# Designing a minibinder against the PemK-like protein of Helicobacter cetorum

Target sequence: MHTIQEKFPKEQGQIWMVELGNSNCKGHEQRGSRPFYIISCNTYNEKSKTYIGFFMSTSPKKEQNIFACQVKGIEGHVNVSQIRTLDDERFIKYVGKSSKEELRKILKCFKENILKVDF

Starting binder sequence: DFFDEYFAILEEANGRMNRRTKRRLLRLIRRRIRELKRLARRTGLSEEIEDQIINAEILYMAVLAAQ

This is the structural model for those sequences.
Amino acid sequence: MHTIQEKFPKEQGQIWMVELGNSNCKGHEQRGSRPFYIISCNTYNEKSKTYIGFFMSTSPKKEQNIFACQVKGIEGHVNVSQIRTLDDERFIKYVGKSSKEELRKILKCFKENILKVDF
Amino acid sequence: DFFDEYFAILEEANGRMNRRTKRRLLRLIRRRIRELKRLARRTGLSEEIEDQIINAEILYMAVLAAQ
């Protein structure tokens, strides 16, 4: 029963609450959980047991932040400037999933504003 | 396969993202993206090719950001 929740596969486009742990064991859990939007593909996730993505924030978008992208039906916004790679153990609770269309919009925002490498 | 090469490089480094390993991964990813873009010019950009390019671009940035 308790393991059923841990068996949900983590996939590209999903939003999970993650634990922002550090070496400090106390107090951190009360403020360390944040929503995290997974952008890494399923093959990478399965082979590495890590997940690349962006943190989300519930704060209102300010100053026309070009890095902030909304996910329909989910409170808050994704910040494409805050890319992270997180270990599987940090993922606590499933929140929701974007559509494929929304995933493509978010990745376009990331590509146009953050990834400026000429290949 | 691209992912096979990617994780083989990491395995040779015992999973460590040191400066040498990062350079090898960045070179591999850049080469893959160039190959996919050349393929798209020949055959037209498909949704499948587009997905493969952006997935590789995501890995490129993650490797750049790794310590």
């Amino acid at each position: 029963m308790h393991t059923i929740q841990e068996k949900f596969p983590k996939e590209q486009g999903q939003i999970w609450m993650v634990e922002l742990g550090n070496s400090n064991c106390k107090g951190h859990e009360q403020r360390g959980s944040r929503p995290f939007y997974i952008i890494s593909c399923n093959t990478y996730n399965e082979k590495s047991k890590t997940y690349i993505g962006f943190f989300m924030s519930t704060s209102p978008k300010k100053e026309q932040n070009i890095f902030a992208c909304q996910v329909k039906g989910i409170e808050g916004h994704v910040n494409v400037s805050q890319i992270r790679t997180l270990d599987d153990e940090r993922f606590i609770k499933y929140v929701g999933k974007s559509s494929k269309e929304e995933l493509r919009k978010i990745l376009k925002c990331f590509k146009e504003n953050i990834l400026k490498v000429d290949f | 396969d691209f992912f096979d090469e990617y994780f083989a490089i990491l395995e040779e480094a015992n999973g460590r993202m040191n400066r040498r390993t990062k350079r090898r991964l960045l070179r591999l990813i850049r080469r893959r993206i160039r190959e996919l873009k050349r393929l798209a010019r020949r055959t037209g950009l498909s949704e499948e090719i587009e997905d493969q390019i952006i997935n590789a671009e995501i890995l490129y940035m993650a490797v750049l950001a790794a310590q």

All structures and binding effects here are computed predictions, not experimental measurements.

1. The first change is Ile33Trp, at a position in binder helix 2 that rests against the target's Phe119. The prediction is a worse binder, so the starting design remains the parent sequence. Tryptophan still meets Phe119, but the binder's Arg30 and Glu57 no longer do, suggesting that the large ring crowds a shared contact.

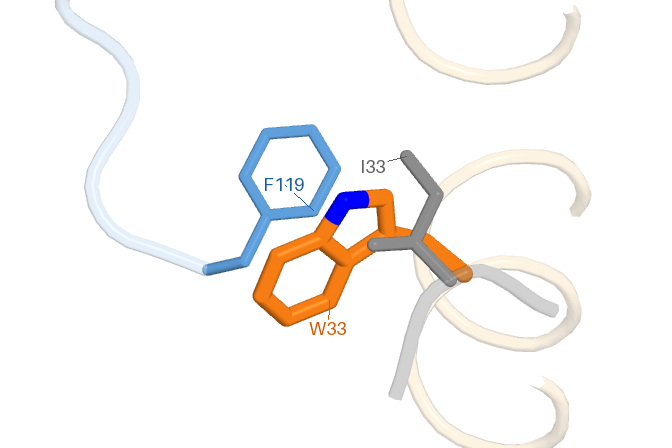
Ile33Trp beside the target's Phe119, with the old side chain gray, the new one orange and target residues blue. Throughout, dashed lines are the polar contacts of just the one model drawn; only those that persist from model to model count as bonds in the text.

2. Leu59Val shortens a helix 3 side chain lying against the target's Tyr44. Predicted affinity is retained, and the parent sequence stays. Valine also reaches Tyr44, so a smaller aliphatic group appears sufficient.

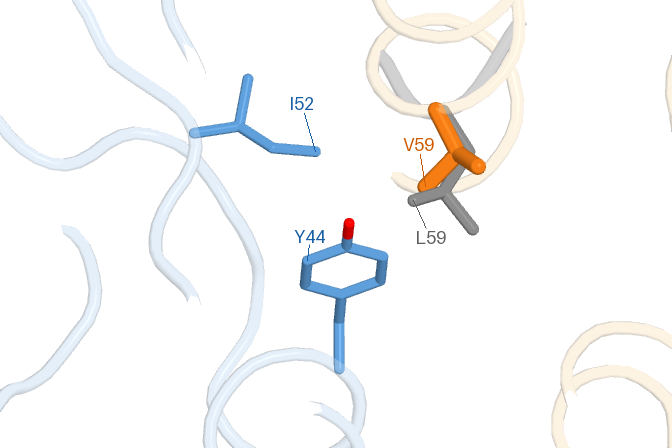
Leu59Val with the target's Tyr44 and Ile52.

3. This round combines Glu11Asp/Asn55Asp/Ile58Val/Ala65Ile. Glu11 in helix 1 has no stable partner on the target. In helix 3, Asn55 hydrogen-bonds to the target's Gln12 and touches Cys41, Ile58 meets its Ile39, Ile52 and Leu107, and Ala65 grazes its Ile83. The computed consequence is strengthened binding, and this becomes the parent sequence. Asp11 stays out of the interface, Asp55 keeps both contacts, and Val58 gives up Leu107. The binder's Ile65 and Met61 now both lie against Ile83. Better burial of that hydrophobic residue may help, though no single change can be credited.

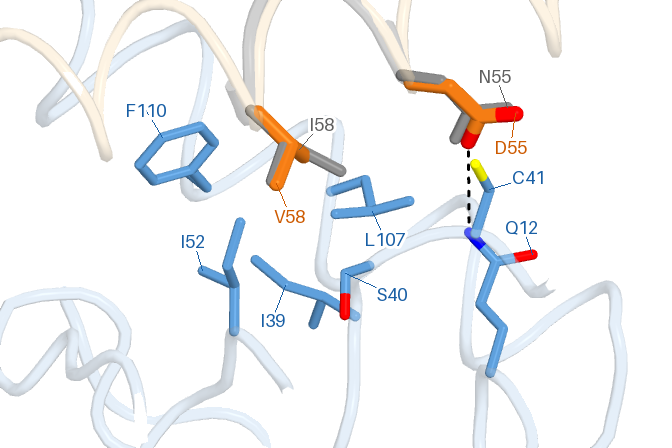
Ile58Val and Asn55Asp among the target's Gln12, Ile39, Cys41, Ile52 and Leu107.

4. In Arg30Ser/Ile33Val/Glu47Tyr/Ala62Val, the first two old residues touch the target's Phe119, Glu47 forms a salt bridge with its Arg104, and Ala62 sits against its Ile52. The new sequence is predicted to bind far more loosely and is dropped. All four positions keep their partners, but Tyr47 offers no charge pairing, and the binder's Met61 leaves the target's Ile83. The lost salt bridge and added bulk at position 62 are both plausible causes.

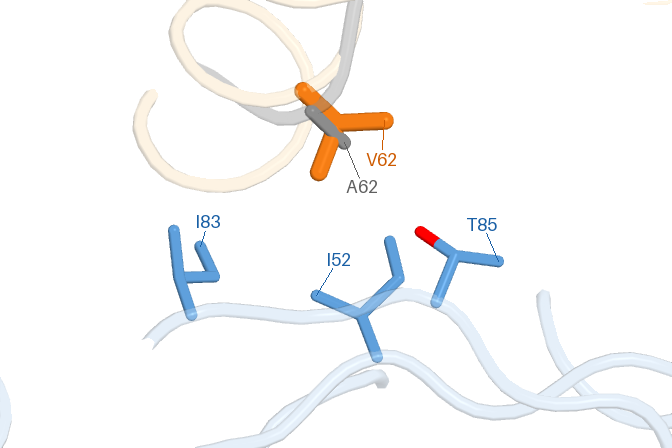
Ala62Val near the target's Ile52, Ile83 and Thr85.

5. Phe7Leu replaces a helix 1 ring that spans the target's Tyr44, Lys47 and Ser48. The result is a worse predicted binder, so Phe7 stays. Leucine reaches only Lys47 and Ser48, and probably covers this helical surface less well than a broad aromatic ring.

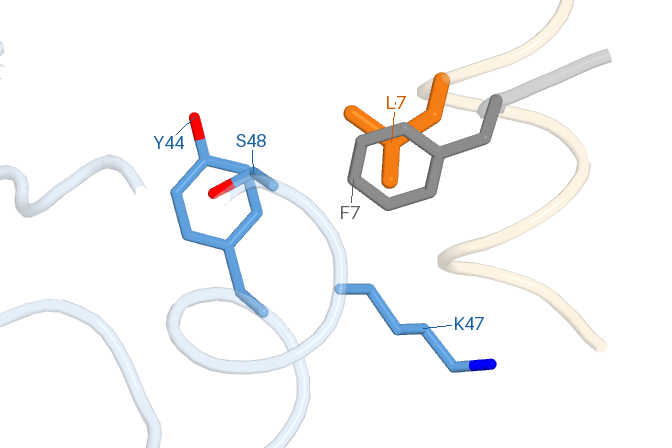
Phe7Leu with the target's Tyr44, Lys47 and Ser48.

6. Next is Phe3Val/Tyr6Ile/Ile54Leu/Met61Val. Phe3 covers the target's Cys41, Thr43, Tyr44 and Lys47, Tyr6 touches its Tyr44, Ile54 its Leu107, and Met61 its Ile83, Phe110, Ile114 and Leu115. Modelled affinity falls far below that of the parent sequence, which is kept. Val3 loses Cys41 and Tyr44, Ile6 has no lasting contact, and Val61 loses Ile83 and Ile114. Leu54 adds the target's Arg104 and the binder's Glu50 pairs with the target's Lys108, but binder Lys37 nears the like-charged target Lys111. Thinner hydrophobic packing likely outweighs the gains.

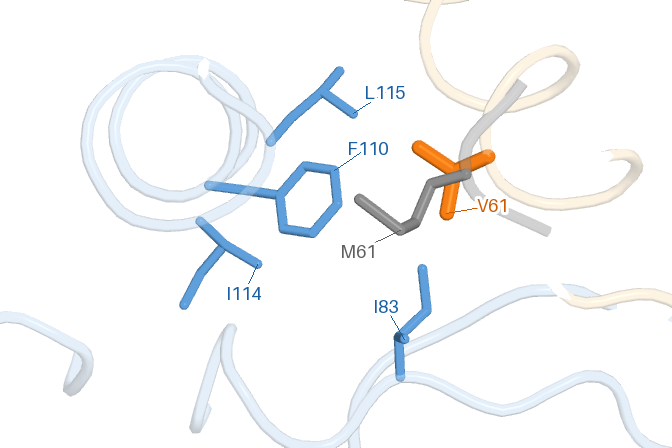
Met61Val among the target's Ile83, Phe110, Ile114 and Leu115.

7. Phe3Tyr/Leu59Met/Tyr60Ile/Met61Tyr revisits Phe3 and Met61, along with Leu59 on the target's Tyr44 and Tyr60 on its Val117 and Phe119. The predicted consequence is greatly weakened binding, and the set is discarded. Met59 keeps Tyr44, but Tyr3 loses it and Ile60 loses Val117. Tyr61 shifts from the target's Ile83 and Ile114 toward its Leu107, Lys111 and Phe119, while the binder's Arg30 and Ile33 lose Phe119. The bulky ring at position 61 may disturb how the target's tail is held.

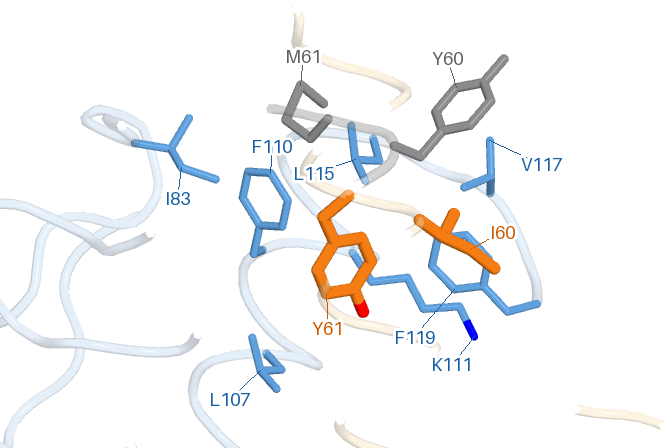
Met61Tyr and Tyr60Ile with target residues including Phe110, Leu115, Val117 and Phe119.

8. Arg30Leu/Ile33Gln/Asp55Leu/Ile65Val alters two contacts with the target's Phe119, the hydrogen bond to its Gln12 and a contact with its Ile83. This sequence is expected to bind far more loosely and is set aside. No reliable bound arrangement emerges, so new contacts cannot be read. Leucine's side chain cannot hydrogen-bond to Gln12, which is one possible cause.

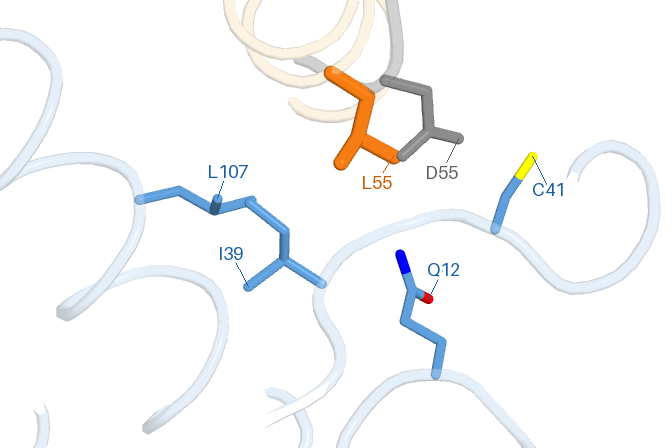
Asp55Leu near the target's Gln12, Ile39, Cys41 and Leu107.

9. Lys37Gln removes a charge from a helix 2 residue that only brushes the target's Phe119. Essentially no change in binding is predicted, and the parent sequence stands. Glutamine makes the same glancing contact, consistent with a peripheral position.

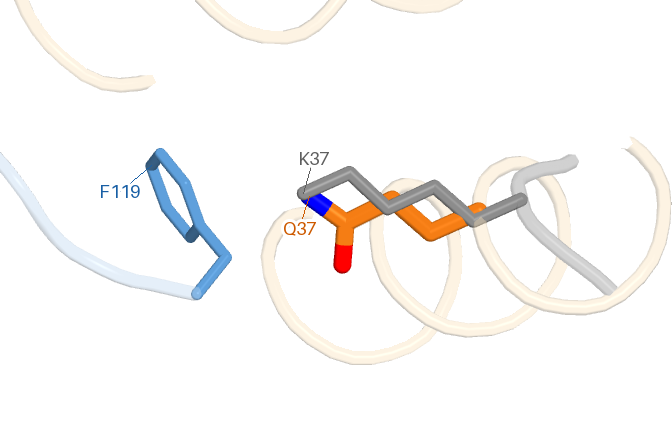
Lys37Gln beside the target's Phe119.

10. Ile54Leu, now on its own, moves the branch point of a side chain resting on the target's Leu107. Predicted affinity improves, and the change joins the parent sequence. Leucine keeps that contact, and the binder's Glu50 gains a salt bridge with the target's Lys108. Its shape may let the two helices settle together more favorably. The same bridge appears in round 6, where the other changes probably mask the benefit.

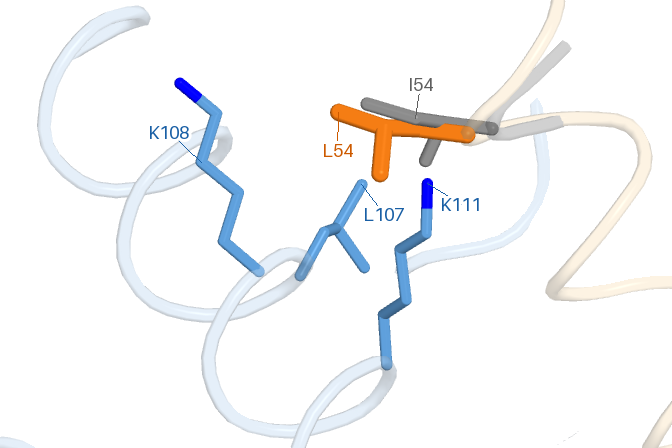
Ile54Leu with the target's Leu107, Lys108 and Lys111.

11. Glu47Pro/Glu57Asp/Leu59Phe/Ile65Ser lies wholly in helix 3. Glu47 pairs with the target's Arg104 while close to its Glu101, and Glu57 pairs with its Lys111 and touches Leu115 and Phe119. Leu59 meets the target's Tyr44, and Ile65 now only skims its Ile83. The computed consequence is weakened binding, so nothing carries forward. Pro47 loses its salt bridge, Asp57 keeps its own but misses Phe119, and positions 59 and 65 keep their partners. These losses may outweigh new contacts, including a bridge from binder Lys37 to target Asp118.

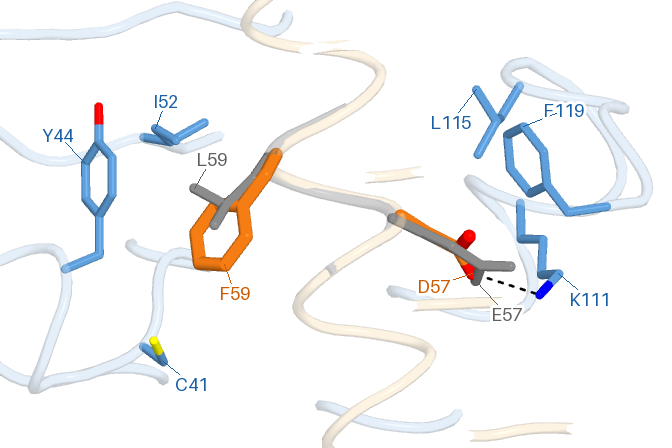
Glu57Asp and Leu59Phe with target residues including Tyr44, Lys111, Leu115 and Phe119.

12. Phe7Gln/Arg30Lys/Leu54Val/Glu57Ile changes residues whose target partners include Tyr44, Phe119, Leu107 and Lys111, respectively. The sequence is modelled to bind far more loosely and is rejected. Val54 still meets Leu107, but the other three make only faint contact. The salt bridges to the target's Lys111 and Lys108 vanish, and new ones to its Lys100 and Arg104 apparently cannot offset losses spread across all three binder helices.

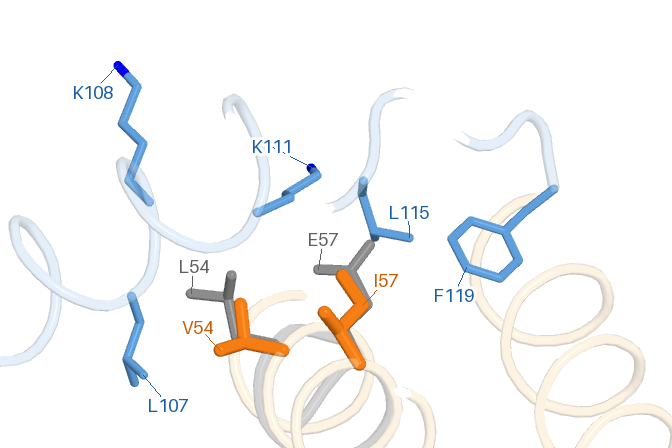
Glu57Ile and Leu54Val with the target's Leu107, Lys108, Lys111, Leu115 and Phe119.

13. Consider Lys37Gln/Glu47Asn/Met61Ala/Ala62Gly. In the parent sequence, Lys37 hydrogen-bonds to the backbone of the target's Phe119, and Glu47 pairs with its Arg104 near Glu101. Met61 covers the target's patch around Phe110, and Ala62 touches its Ile52. The prediction is a better binder, which becomes the parent sequence. The changed residues themselves do less: Gln37 and Gly62 just graze their partners, Asn47 touches Arg104 without a salt bridge, and Ala61 keeps only Phe110. Binder Asp4 also loses its bridge to target Lys47. However, the binder's Val58 gains the target's Ser40 and Leu107, and Ile65 settles onto its Ile83. Smaller side chains may let helix 3 sit closer, and Asn47 may relieve repulsion from Glu101, but the contributions cannot be separated.

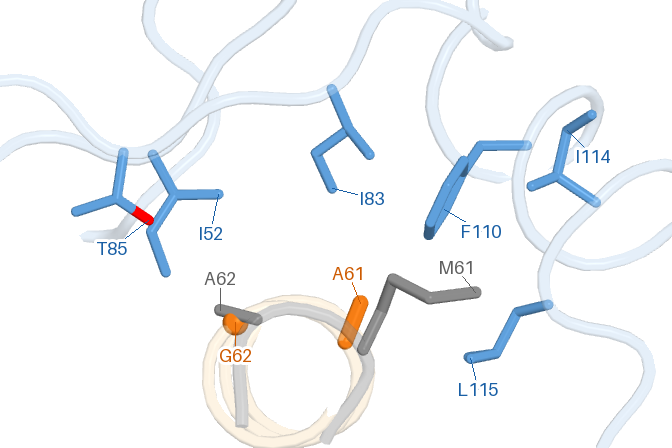
Met61Ala and Ala62Gly with target residues including Ile52, Ile83, Phe110 and Leu115.

14. Phe3Asp puts a small acid in place of the ring covering the target's Cys41, Thr43, Tyr44 and Lys47. Predicted affinity is about the same, and the parent sequence keeps Phe3. Aspartate only brushes Thr43 and Lys47, but the binder's Asp4 regains its bridge to Lys47 and Leu54 reaches the target's Arg104, which may compensate.

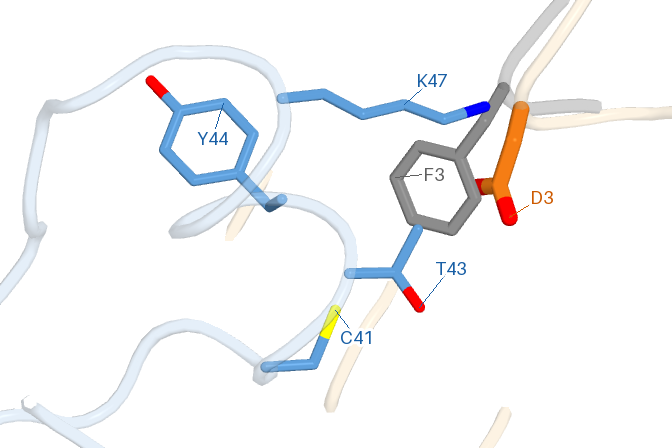
Phe3Asp with the target's Cys41, Thr43, Tyr44 and Lys47.

15. Glu50Ile/Asp51Asn/Asp55Tyr/Leu64Val removes three acids from helix 3. Glu50 pairs with the target's Lys108, Asp51 with its Lys100 and Arg104, and Asp55 bonds to its Gln12, while Leu64 grazes its Leu115. The expected consequence is greatly weakened binding, and the parent sequence stays. The complex is too uncertain to assign contacts. Lost charge pairing and a large ring at position 55 are both reasonable suspects.

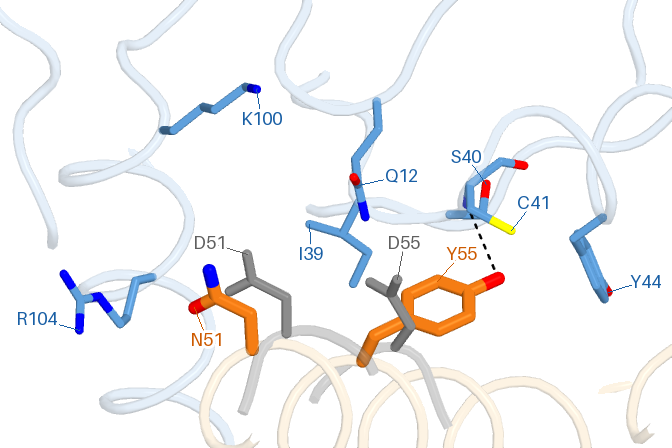
Asp55Tyr and Asp51Asn with target residues including Gln12, Cys41, Lys100 and Arg104.

16. Asp55Ser shortens the residue that bonds to the target's Gln12 and touches Cys41. The sequence is predicted to bind about as tightly as before and is not adopted. Serine loses Cys41 but keeps the hydrogen bond, while the binder's Glu50 and Leu54 add packing around the target's Arg104. This suggests that position 55 needs a compact polar group more than a charge.

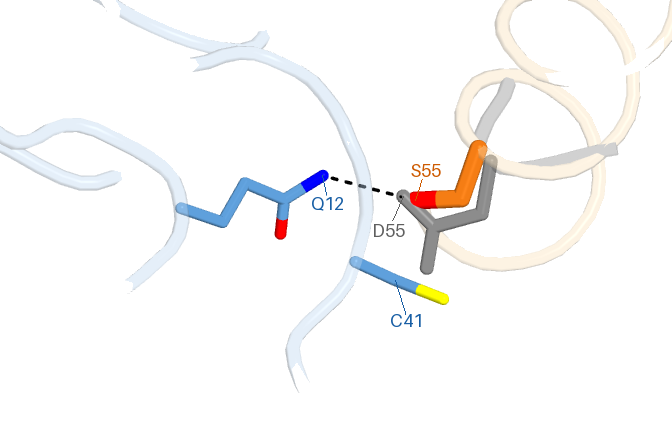
Asp55Ser beside the target's Gln12 and Cys41.

17. Leu59Ile changes the branching of a residue on the target's Tyr44. No appreciable change in binding is predicted, so Leu59 stays. Isoleucine keeps Tyr44, although the binder's Phe7 loses it. That hints that the cost in round 5 involves more than this one contact.

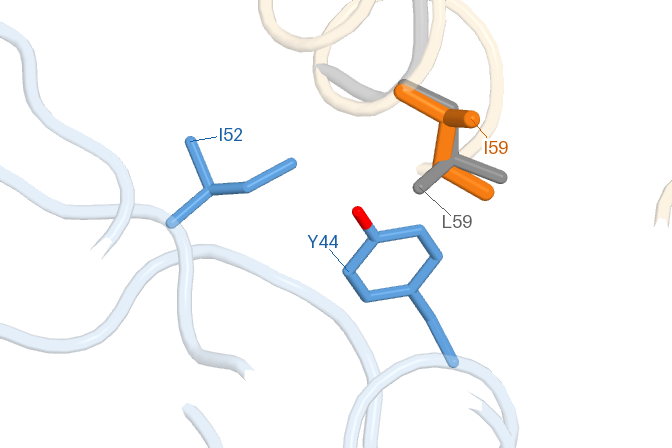
Leu59Ile with the target's Tyr44 and Ile52.

The best design is the parent sequence from round 13, which carries Glu11Asp/Lys37Gln/Glu47Asn/Ile54Leu/Asn55Asp/Ile58Val/Met61Ala/Ala62Gly/Ala65Ile. It is predicted to bind far better than the start, with a confidently modelled interface.

Final binder sequence: DFFDEYFAILDEANGRMNRRTKRRLLRLIRRRIRELQRLARRTGLSNEIEDQILDAEVLYAGVLIAQ

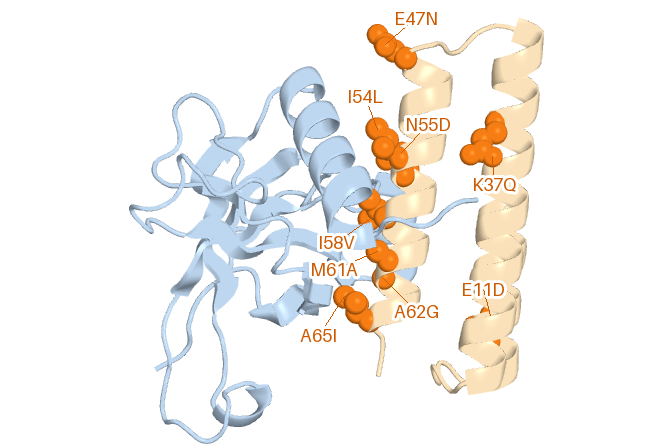
The final complex, with the target pale blue, the binder pale orange and side chains that differ from the start as orange spheres.

Against this target, the predictions favor an interface carried by binder helix 3, with modestly sized hydrophobic residues along it. Leu54 rests on the target's Leu107, Val58 among its Ile39, Ile52 and Leu107, and Ile65 on its Ile83. Of the adopted changes, only leucine at 54 shows a predicted benefit on its own. Binder position 59 accepts leucine, valine or isoleucine. Alanine and glycine at 61 and 62 belong to the best design, whereas valine at either position or tyrosine at 61 appears only in much weaker combinations.

Around that core, the predictions favor acids at binder positions 50, 51 and 57, facing the target's Lys100, Arg104, Lys108 and Lys111, and a small hydrogen-bonding residue at 55 for its Gln12. On the flanks, they prefer phenylalanine to leucine at binder position 7, while position 3 is more forgiving. The binder's Arg30, Ile33 and Tyr60 hold the target's Phe119. Avoid tryptophan at 33 and, on the less direct evidence of combined changes, large hydrophobic residues at 55 and removal of the acids at 50, 51 and 57.